# Editing a minibinder against a DUF357 protein

The target is a DUF357 domain-containing protein from Nanoarchaeota, possibly just one domain of it.

Target sequence: MDINIEELLYYLNREYDKLNKIFSDIRFFNRNIEDYVRSYYNDFLYFYDRKEYIKAFELENYIWGIIDILLNLKLIEVKEEYKKWFKLFI

The site is mostly helical, and the binder facing it has 70 residues and four helices.

Starting binder: MKDFKKYLEEAKEFAKEEAEKIKNDPEALKAFLEKILTDEYYSLLYAGLIAQYLMEYLNEEEREELARYI

In silico complex, binder last:
């Protein structure tokens, strides 16, 4: 699959900043869920730092899906100001 | 060859359709939530998008019911 790297980086970097802020403050109520989600967040940072941007993009979308579920089911807490980011944008 | 924006929009359309099917099938909905929270899906992009659309489709009462089962 050939992908325009500039478009990919636009989307990737926008969400990278948001995820870093959320994960600096996020509170999980279940340790197994926390370990699961944080392992994906660490993988995301690893691939981003190594410039494996397609994999990083896939991981950030997966992470967003998971934390969206967790927030909507009241299984995590985040800063009130970050809740605005949990609307699906088309 | 597709540009990335078109690729992403097509993935979103697919995920929206799948989320509607899953939302309307209570067994599929519970299975999807259990799997994404405990095990890895084959396609990380599509599973992530499906999850986000699913959360848009649920009302507060439905979310409270699901939280009791999860």

Target I3, E7, L8, Y11 and F57 meet the binder's first helix. Target Y36, Y40, Y62, I66 and I69 meet its middle, and target N72 and L73 meet its fourth helix. All structures and binding effects here are computed predictions, not measurements.

Each step makes its edits to the binder, starting from the best design so far.

## Step 1: I36A+L44F+E56Y

Q: What happens to predicted affinity with I36A+L44F+E56Y?

A: It falls sharply, and no reliable pose emerges. Binder I36 normally rests against target Y62, I66 and I69, binder L44 against target E58, L59 and Y62, and binder E56 against target L88. Alanine may leave the first patch poorly covered, though any of the edits could be responsible. The starting design stays.

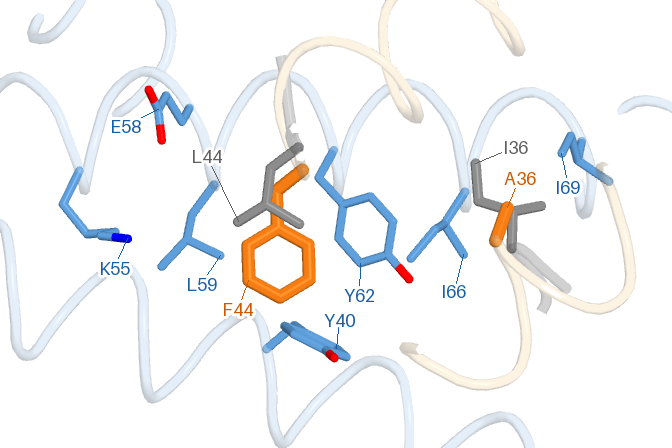
L44F and I36A near target L59, Y62, I66 and I69, with old side chains gray, new ones orange and target residues blue. Dashes in these pictures mark polar contacts in a single prediction; the description keeps to bonds found in a majority of the models.

## Step 2: K5L+L44Q+E56I

Q: Is K5L+L44Q+E56I affinity-enhancing, affinity-reducing or neutral?

A: Affinity-reducing, by prediction. In helix 3, binder Q44 keeps target Y62 but loses E58 and L59, perhaps because a polar amide suits that surface less than leucine. Binder I56 trades a hydrogen bond to target L88's backbone for contact with K87. Binder L5 leans on target E7, but backbone hydrogen bonds to E7 disappear. The edits are dropped.

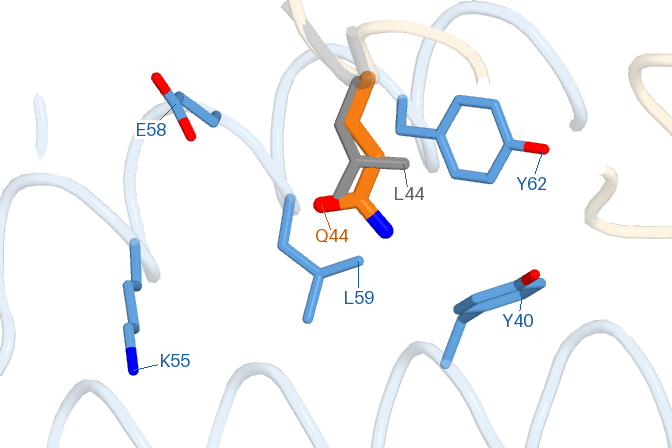
L44Q beside target E58, L59 and Y62.

## Step 3: L37H+Q52Y+A67R

Q: Does L37H+Q52Y+A67R disrupt association with the target?

A: Yes, predicted association suffers badly, and the binder's placement becomes uncertain. Binder L37 originally covers target I69 and L70, binder Q52 meets target W64 and D68, and binder A67 meets target L73. Histidine and arginine put polar groups against hydrocarbon, a plausible but untested cause. None is kept.

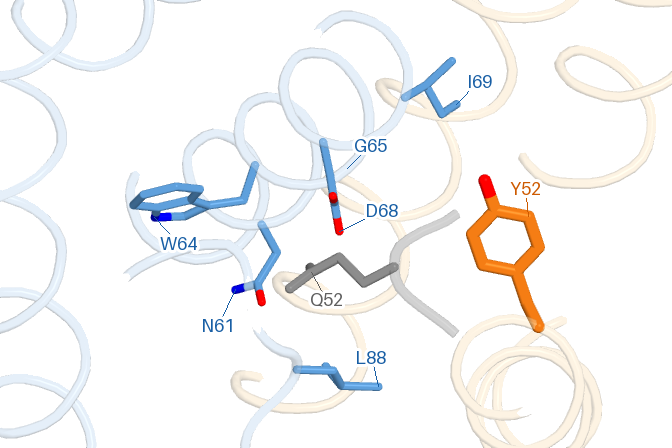
Q52Y overlaid on the earlier pose, near target W64 and D68.

## Step 4: F4Y+K12Q+L45A

Q: Briefly: F4Y+K12Q+L45A and binding?

A: Predicted binding is greatly impaired, with no dependable pose. Binder F4 sits among target I3, E7, L8, Y11 and F57, where an added hydroxyl may be hard to bury. Alanine shortens binder L45, which reaches target F57 and N61, while binder K12 only grazes the target. The starting design stands.

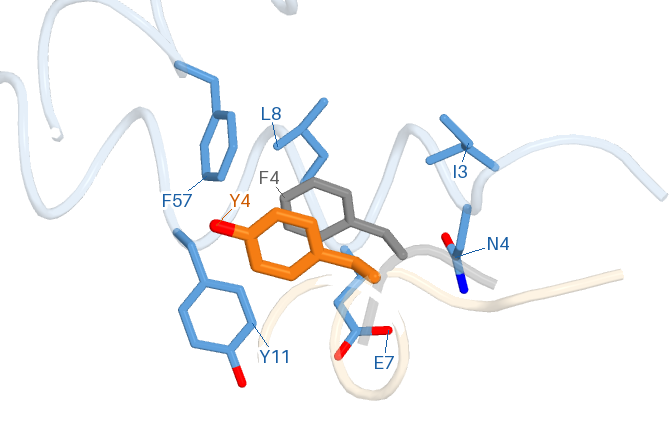
F4Y among target I3, L8, Y11 and F57.

## Step 5: T38W+L44W+L49N

Q: What happens to affinity when T38W+L44W+L49N is introduced?

A: Predicted affinity holds about steady. Binder W38 reaches target N32 and I33, binder W44 adds target F47 to leucine's partners, and position 49 still only brushes target N61. There seems to be room for a large ring at 44, but losses elsewhere, including binder E40's hydrogen bond to target Y40, may offset the gains. The edits are not carried forward.

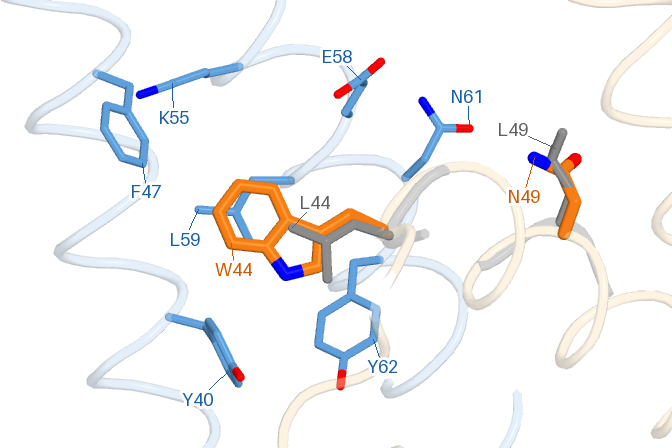
L44W and L49N near target F47, L59, N61 and Y62.

## Step 6: M1S+K2M

Q: How does M1S+K2M classify: affinity-enhancing, affinity-reducing or neutral?

A: Affinity-enhancing in the model. In the binder's opening loop, S1 makes less contact with target D2 than methionine does. Binder M2 skims target M1, D2 and I3, where lysine skims only D2. These faint contacts do not explain the gain. Both edits enter the best design so far.

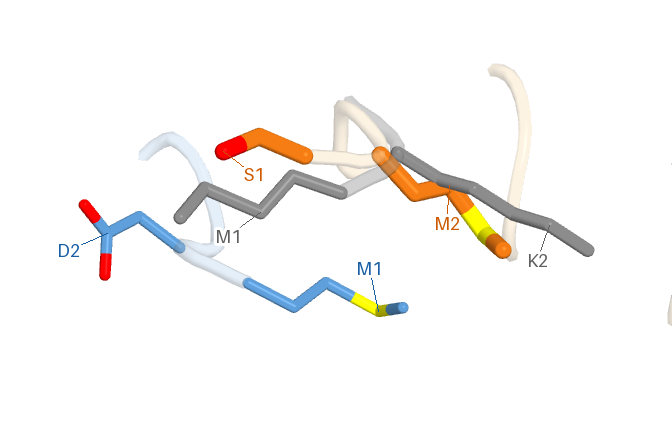
K2M and M1S beside target M1 and D2.

## Step 7: L37V+L44H

Q: Does L37V+L44H disrupt the binder's association?

A: Yes, modelled association is much weaker, and no trustworthy pose results. Valine may be too short to cover target I69 and L70 as binder L37 does. Histidine brings polarity to binder L44's place beside target L59 and Y62. Either could matter, and both are discarded.

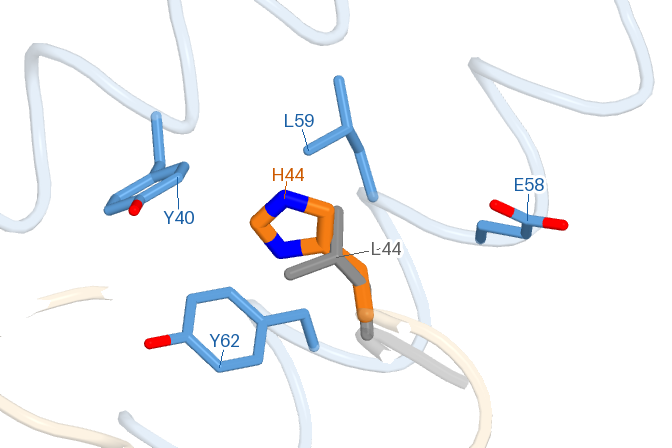
L44H near target Y40, E58, L59 and Y62.

## Step 8: G48L+Q52M+I70L

Q: In short, what does G48L+Q52M+I70L do to binding?

A: It severely impairs predicted binding and leaves the pose unresolved. Binder G48, in helix 3, lies close to target N61, Y62 and G65. Glycines let helices approach closely, so leucine may wedge these apart. Binder Q52, facing target W64 and D68, and the peripheral binder I70 also change, so the cause is uncertain. Nothing is kept.

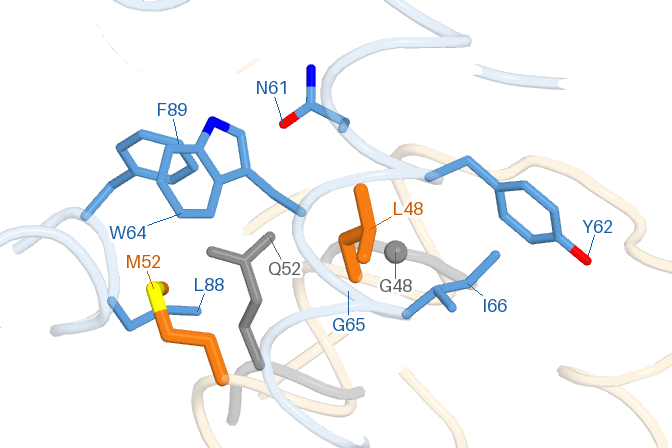
Q52M and G48L overlaid on the earlier pose, near target N61, Y62, W64 and G65.

## Step 9: E40V+G48L+A51V

Q: How does affinity respond to E40V+G48L+A51V?

A: Computed affinity falls steeply, without a credible pose. Valine cannot make binder E40's side-chain hydrogen bond to target Y40. The other edits add bulk where binder G48 and A51 face target G65, again suggesting crowding between helices. The set is dropped.

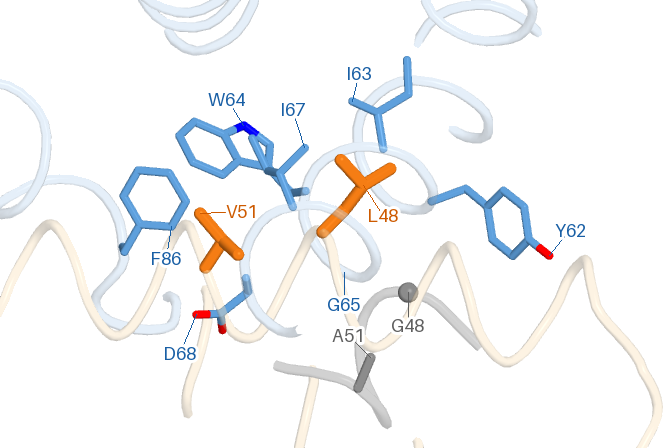
G48L and A51V overlaid on the earlier pose, near target Y62, G65 and D68.

## Step 10: L8I+L33H

Q: Is L8I+L33H enhancing, reducing or neutral for affinity?

A: Strongly reducing, by prediction, and the binder cannot be placed reliably. Binder L8 in helix 1 touches target F57, and binder L33 in helix 2 touches target I69. Isoleucine's different branching or histidine's polarity could spoil these hydrophobic contacts. Both leucines stay.

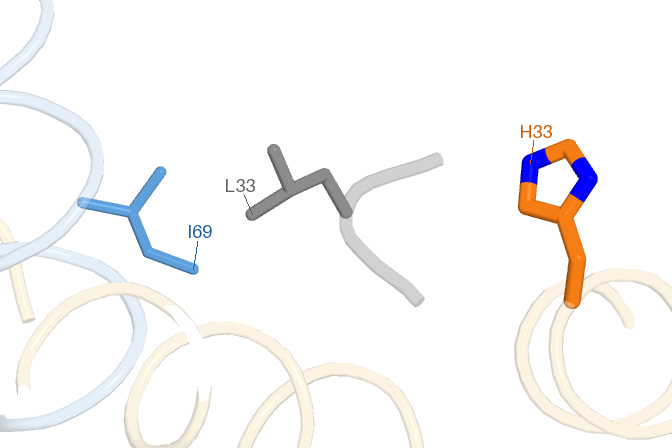
L33H overlaid on the earlier pose, beside target I69.

## Step 11: A47G

Q: Does A47G disrupt association?

A: No, predicted association is promoted. Binder A47 in helix 3 presses on target Y62. Glycine hardly reaches that ring, and binder Y41 now settles against it. Removing the methyl group may let neighbors fit better, despite glycine's usual cost to helix stability. A47G joins the best design so far.

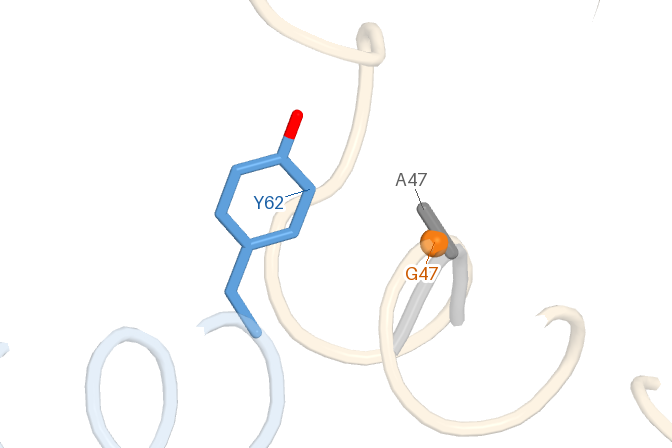
A47G beside target Y62.

## Step 12: M2L+D39F

Q: Briefly: M2L+D39F and binding?

A: Modelled binding is heavily impaired. Binder L2 loses methionine's contact with target M1, while binder F39 spreads across target Y36, V37, Y40, Y62 and I66. Binder I36's backbone hydrogen bond switches from target Y36 to Y62, and binder E40 and Y41 lose their hydrogen bonds. The new ring may disturb more than it contributes. Neither edit stays.

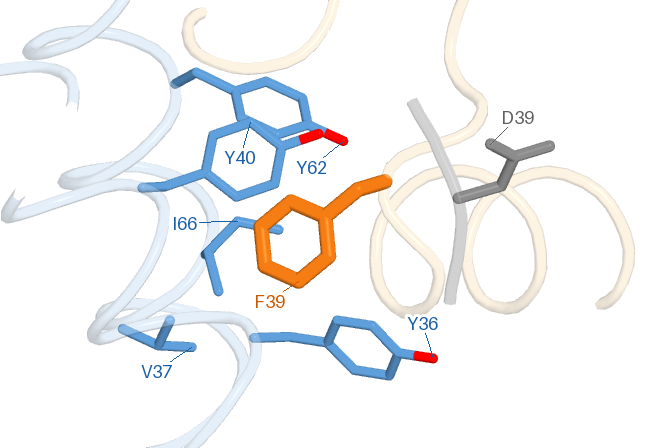
D39F among target Y36, V37, Y40, Y62 and I66.

## Step 13: K12R+D39Y

Q: What happens to affinity with K12R+D39Y?

A: It is predicted to fall a long way, and the pose is uncertain. Binder K12 has no lasting target contact, whereas binder D39's backbone hydrogen-bonds to target Y36. This casts suspicion on another aromatic ring at the end of helix 2, without isolating it. The pair is set aside.

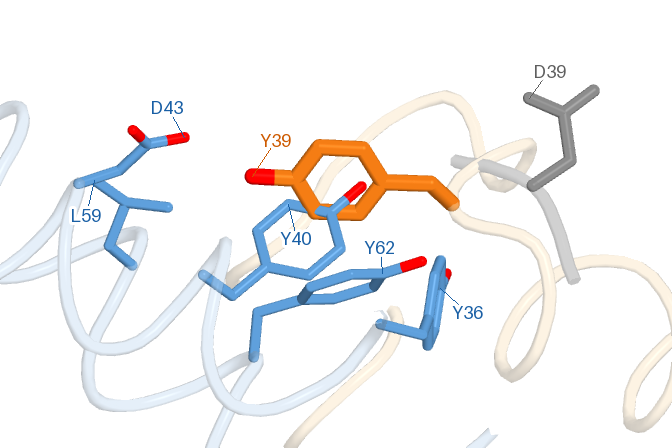
D39Y overlaid on the earlier pose, near target Y36, Y40 and Y62.

## Step 14: K5S+R63S

Q: Does K5S+R63S count as affinity-enhancing, affinity-reducing or neutral?

A: Strongly affinity-reducing in the model, with no settled pose. Binder K5 only grazes target E7, and binder R63 in helix 4 lies against target N72. Serine is shorter and less helix-friendly than either, but these modest contacts do not explain so large a drop. Both edits are discarded.

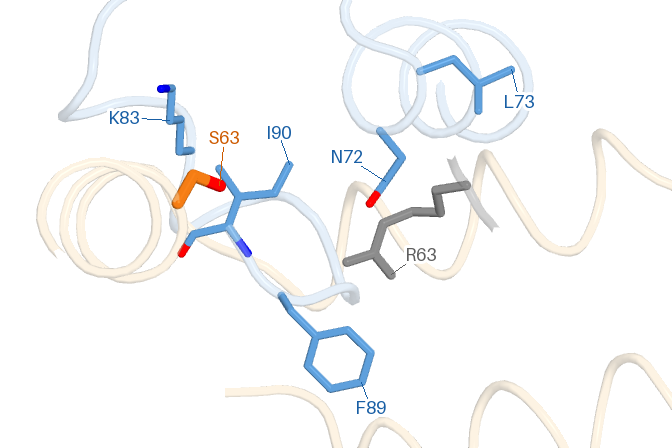
R63S overlaid on the earlier pose, near target N72 and L73.

## Step 15: F4I

Q: Does F4I disrupt association with the target?

A: Yes, computed association is badly disrupted, leaving no reliable pose. Binder F4 nestles among target I3, E7, L8, Y11 and F57. With its present binder neighbors, the smaller, branched isoleucine may anchor helix 1 less well. The edit is not adopted here.

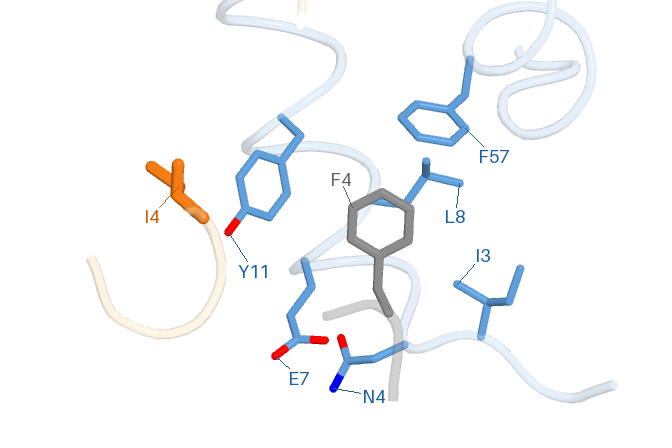
F4I overlaid on the earlier pose, among target I3, L8, Y11 and F57.

## Step 16: L37F+L44I+Q52R

Q: In brief, how does L37F+L44I+Q52R affect binding?

A: It greatly impairs predicted binding, and the pose is undetermined. Two edits reshape binder leucines that meet target I69 and L70, and target L59 and Y62, so shape may matter as well as hydrophobicity. Arginine adds positive charge where binder Q52 meets target W64, D68 and K87, a mixed-charge setting. The effects cannot be separated, and none is kept.

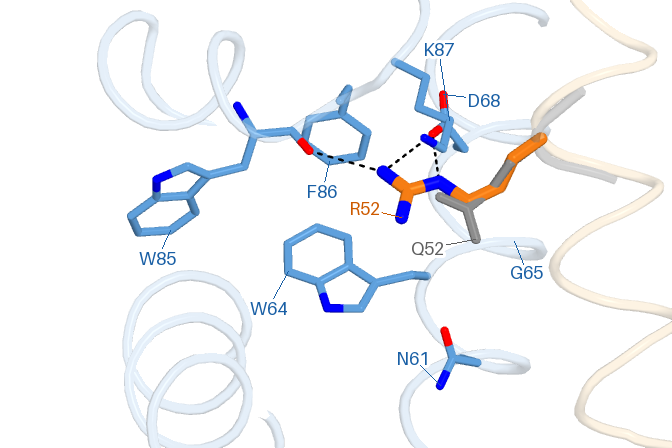
Q52R near target W64, D68 and K87.

## Step 17: D3S+F4I+K5L

Q: What happens to affinity when D3S+F4I+K5L is introduced?

A: Predicted affinity rises. Binder D3 holds a negative charge near target E7, and serine replaces that likely repulsion with a hydrogen bond. Binder I4 keeps phenylalanine's partners and adds a backbone hydrogen bond to target E7. Binder L5 rests on target Y11, where lysine merely brushes E7, and binder M2 gains a backbone-to-backbone hydrogen bond with target N4.

Since F4I alone fares poorly, its new neighbors appear to compensate or help it fit, though neither can be credited separately. All three enter the best design so far.

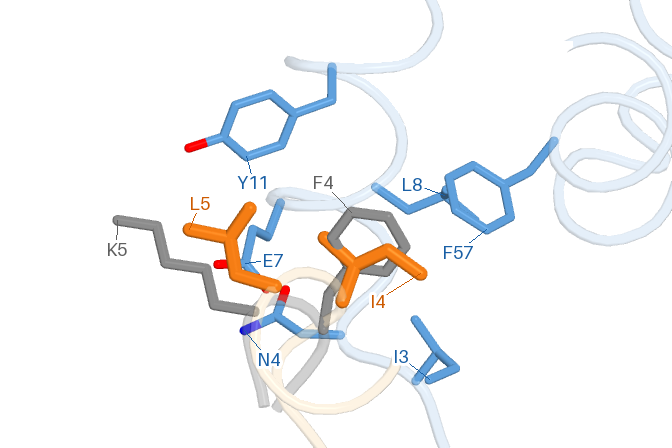
F4I and K5L near target I3, E7, Y11 and F57.

## Step 18: I36F

Q: Is I36F affinity-enhancing, affinity-reducing or neutral?

A: It is predicted to be strongly affinity-reducing. Binder F36 keeps target Y62, I66 and I69 and adds G65, but its backbone hydrogen bond moves from target Y36 to Y62. Binder L33 loses target I69, and binder E40 loses its hydrogen bond to target Y40. Despite new hydrogen bonds from binder L37 and D39, the ring seems to shift helix 2 unfavorably. Isoleucine stays.

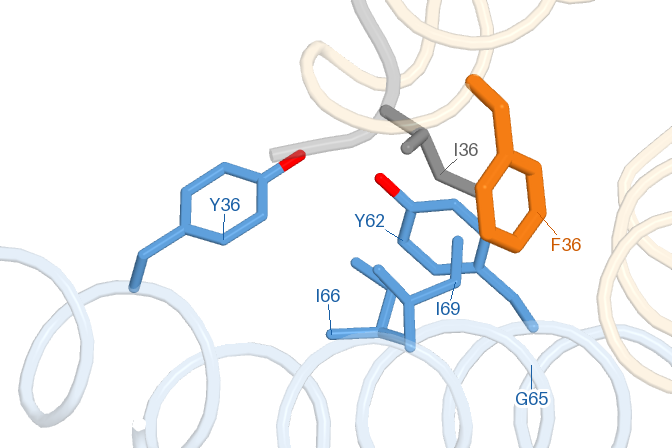
I36F among target Y36, Y62, G65, I66 and I69.

## Step 19: L33M+I36F

Q: Does L33M+I36F disrupt association?

A: Yes, modelled association is far weaker, with no convincing pose. Binder L33 and I36 ordinarily share target I69, and a flexible methionine at 33 evidently does not rescue the ring at 36. Both edits are dropped.

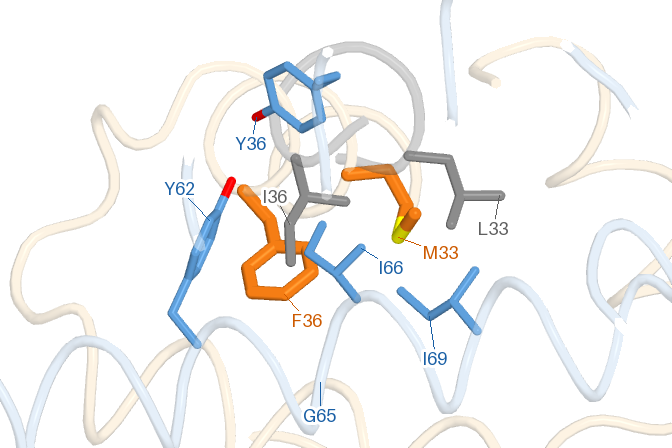
I36F and L33M near target Y62, I66 and I69.

## The resulting design

The overall best is M1S+K2M+D3S+F4I+K5L+A47G, reached in step 17. It is predicted to bind far better than the start, with a confidently modelled interface.

Final binder: SMSILKYLEEAKEFAKEEAEKIKNDPEALKAFLEKILTDEYYSLLYGGLIAQYLMEYLNEEEREELARYI

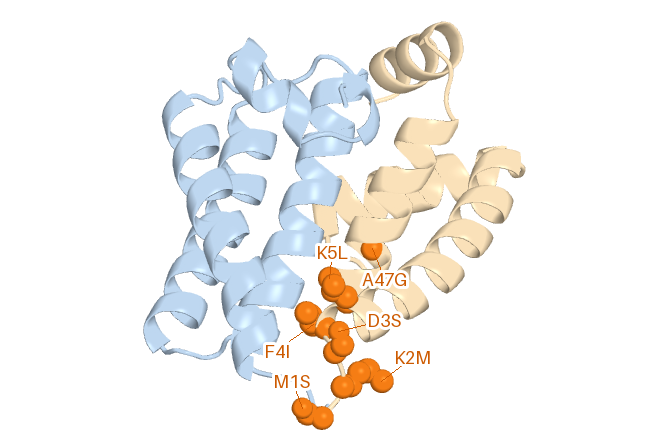
The final complex, with the target pale blue, the binder pale orange and side chains that differ from the start as orange spheres.

## What this target wants from a binder

The predictions favor aliphatic side chains over target L59, Y62, I66, I69 and L70, supplied by binder L33, I36, L37 and L44. Phenylalanine at 36 is unfavorable by itself, whereas tryptophan at 44 is tolerated in one combination. Every variant with a polar residue at 33, 37 or 44 fares worse, though always alongside other edits.

Facing target Y62 and G65, the predictions favor small residues: binder G47 and, less directly, G48 and A51. Nearby, they favor keeping binder E40's hydrogen bond to target Y40 and the backbone bonds to target Y36 and Y62. Variants with rings at binder 39 fare poorly, even when contact grows. Binder Q52, M55, R63 and A67 extend the interface over target D68, N72 and L73, but their individual needs are untested.

At the binder's N-terminus, the predictions favor S1 and M2, then an uncharged hydrogen-bond donor at 3 for target E7, with hydrophobic residues at 4 and 5 around target Y11. Positions 3 to 5 are best treated as a unit, since isoleucine at 4 is favored only with its edited neighbors.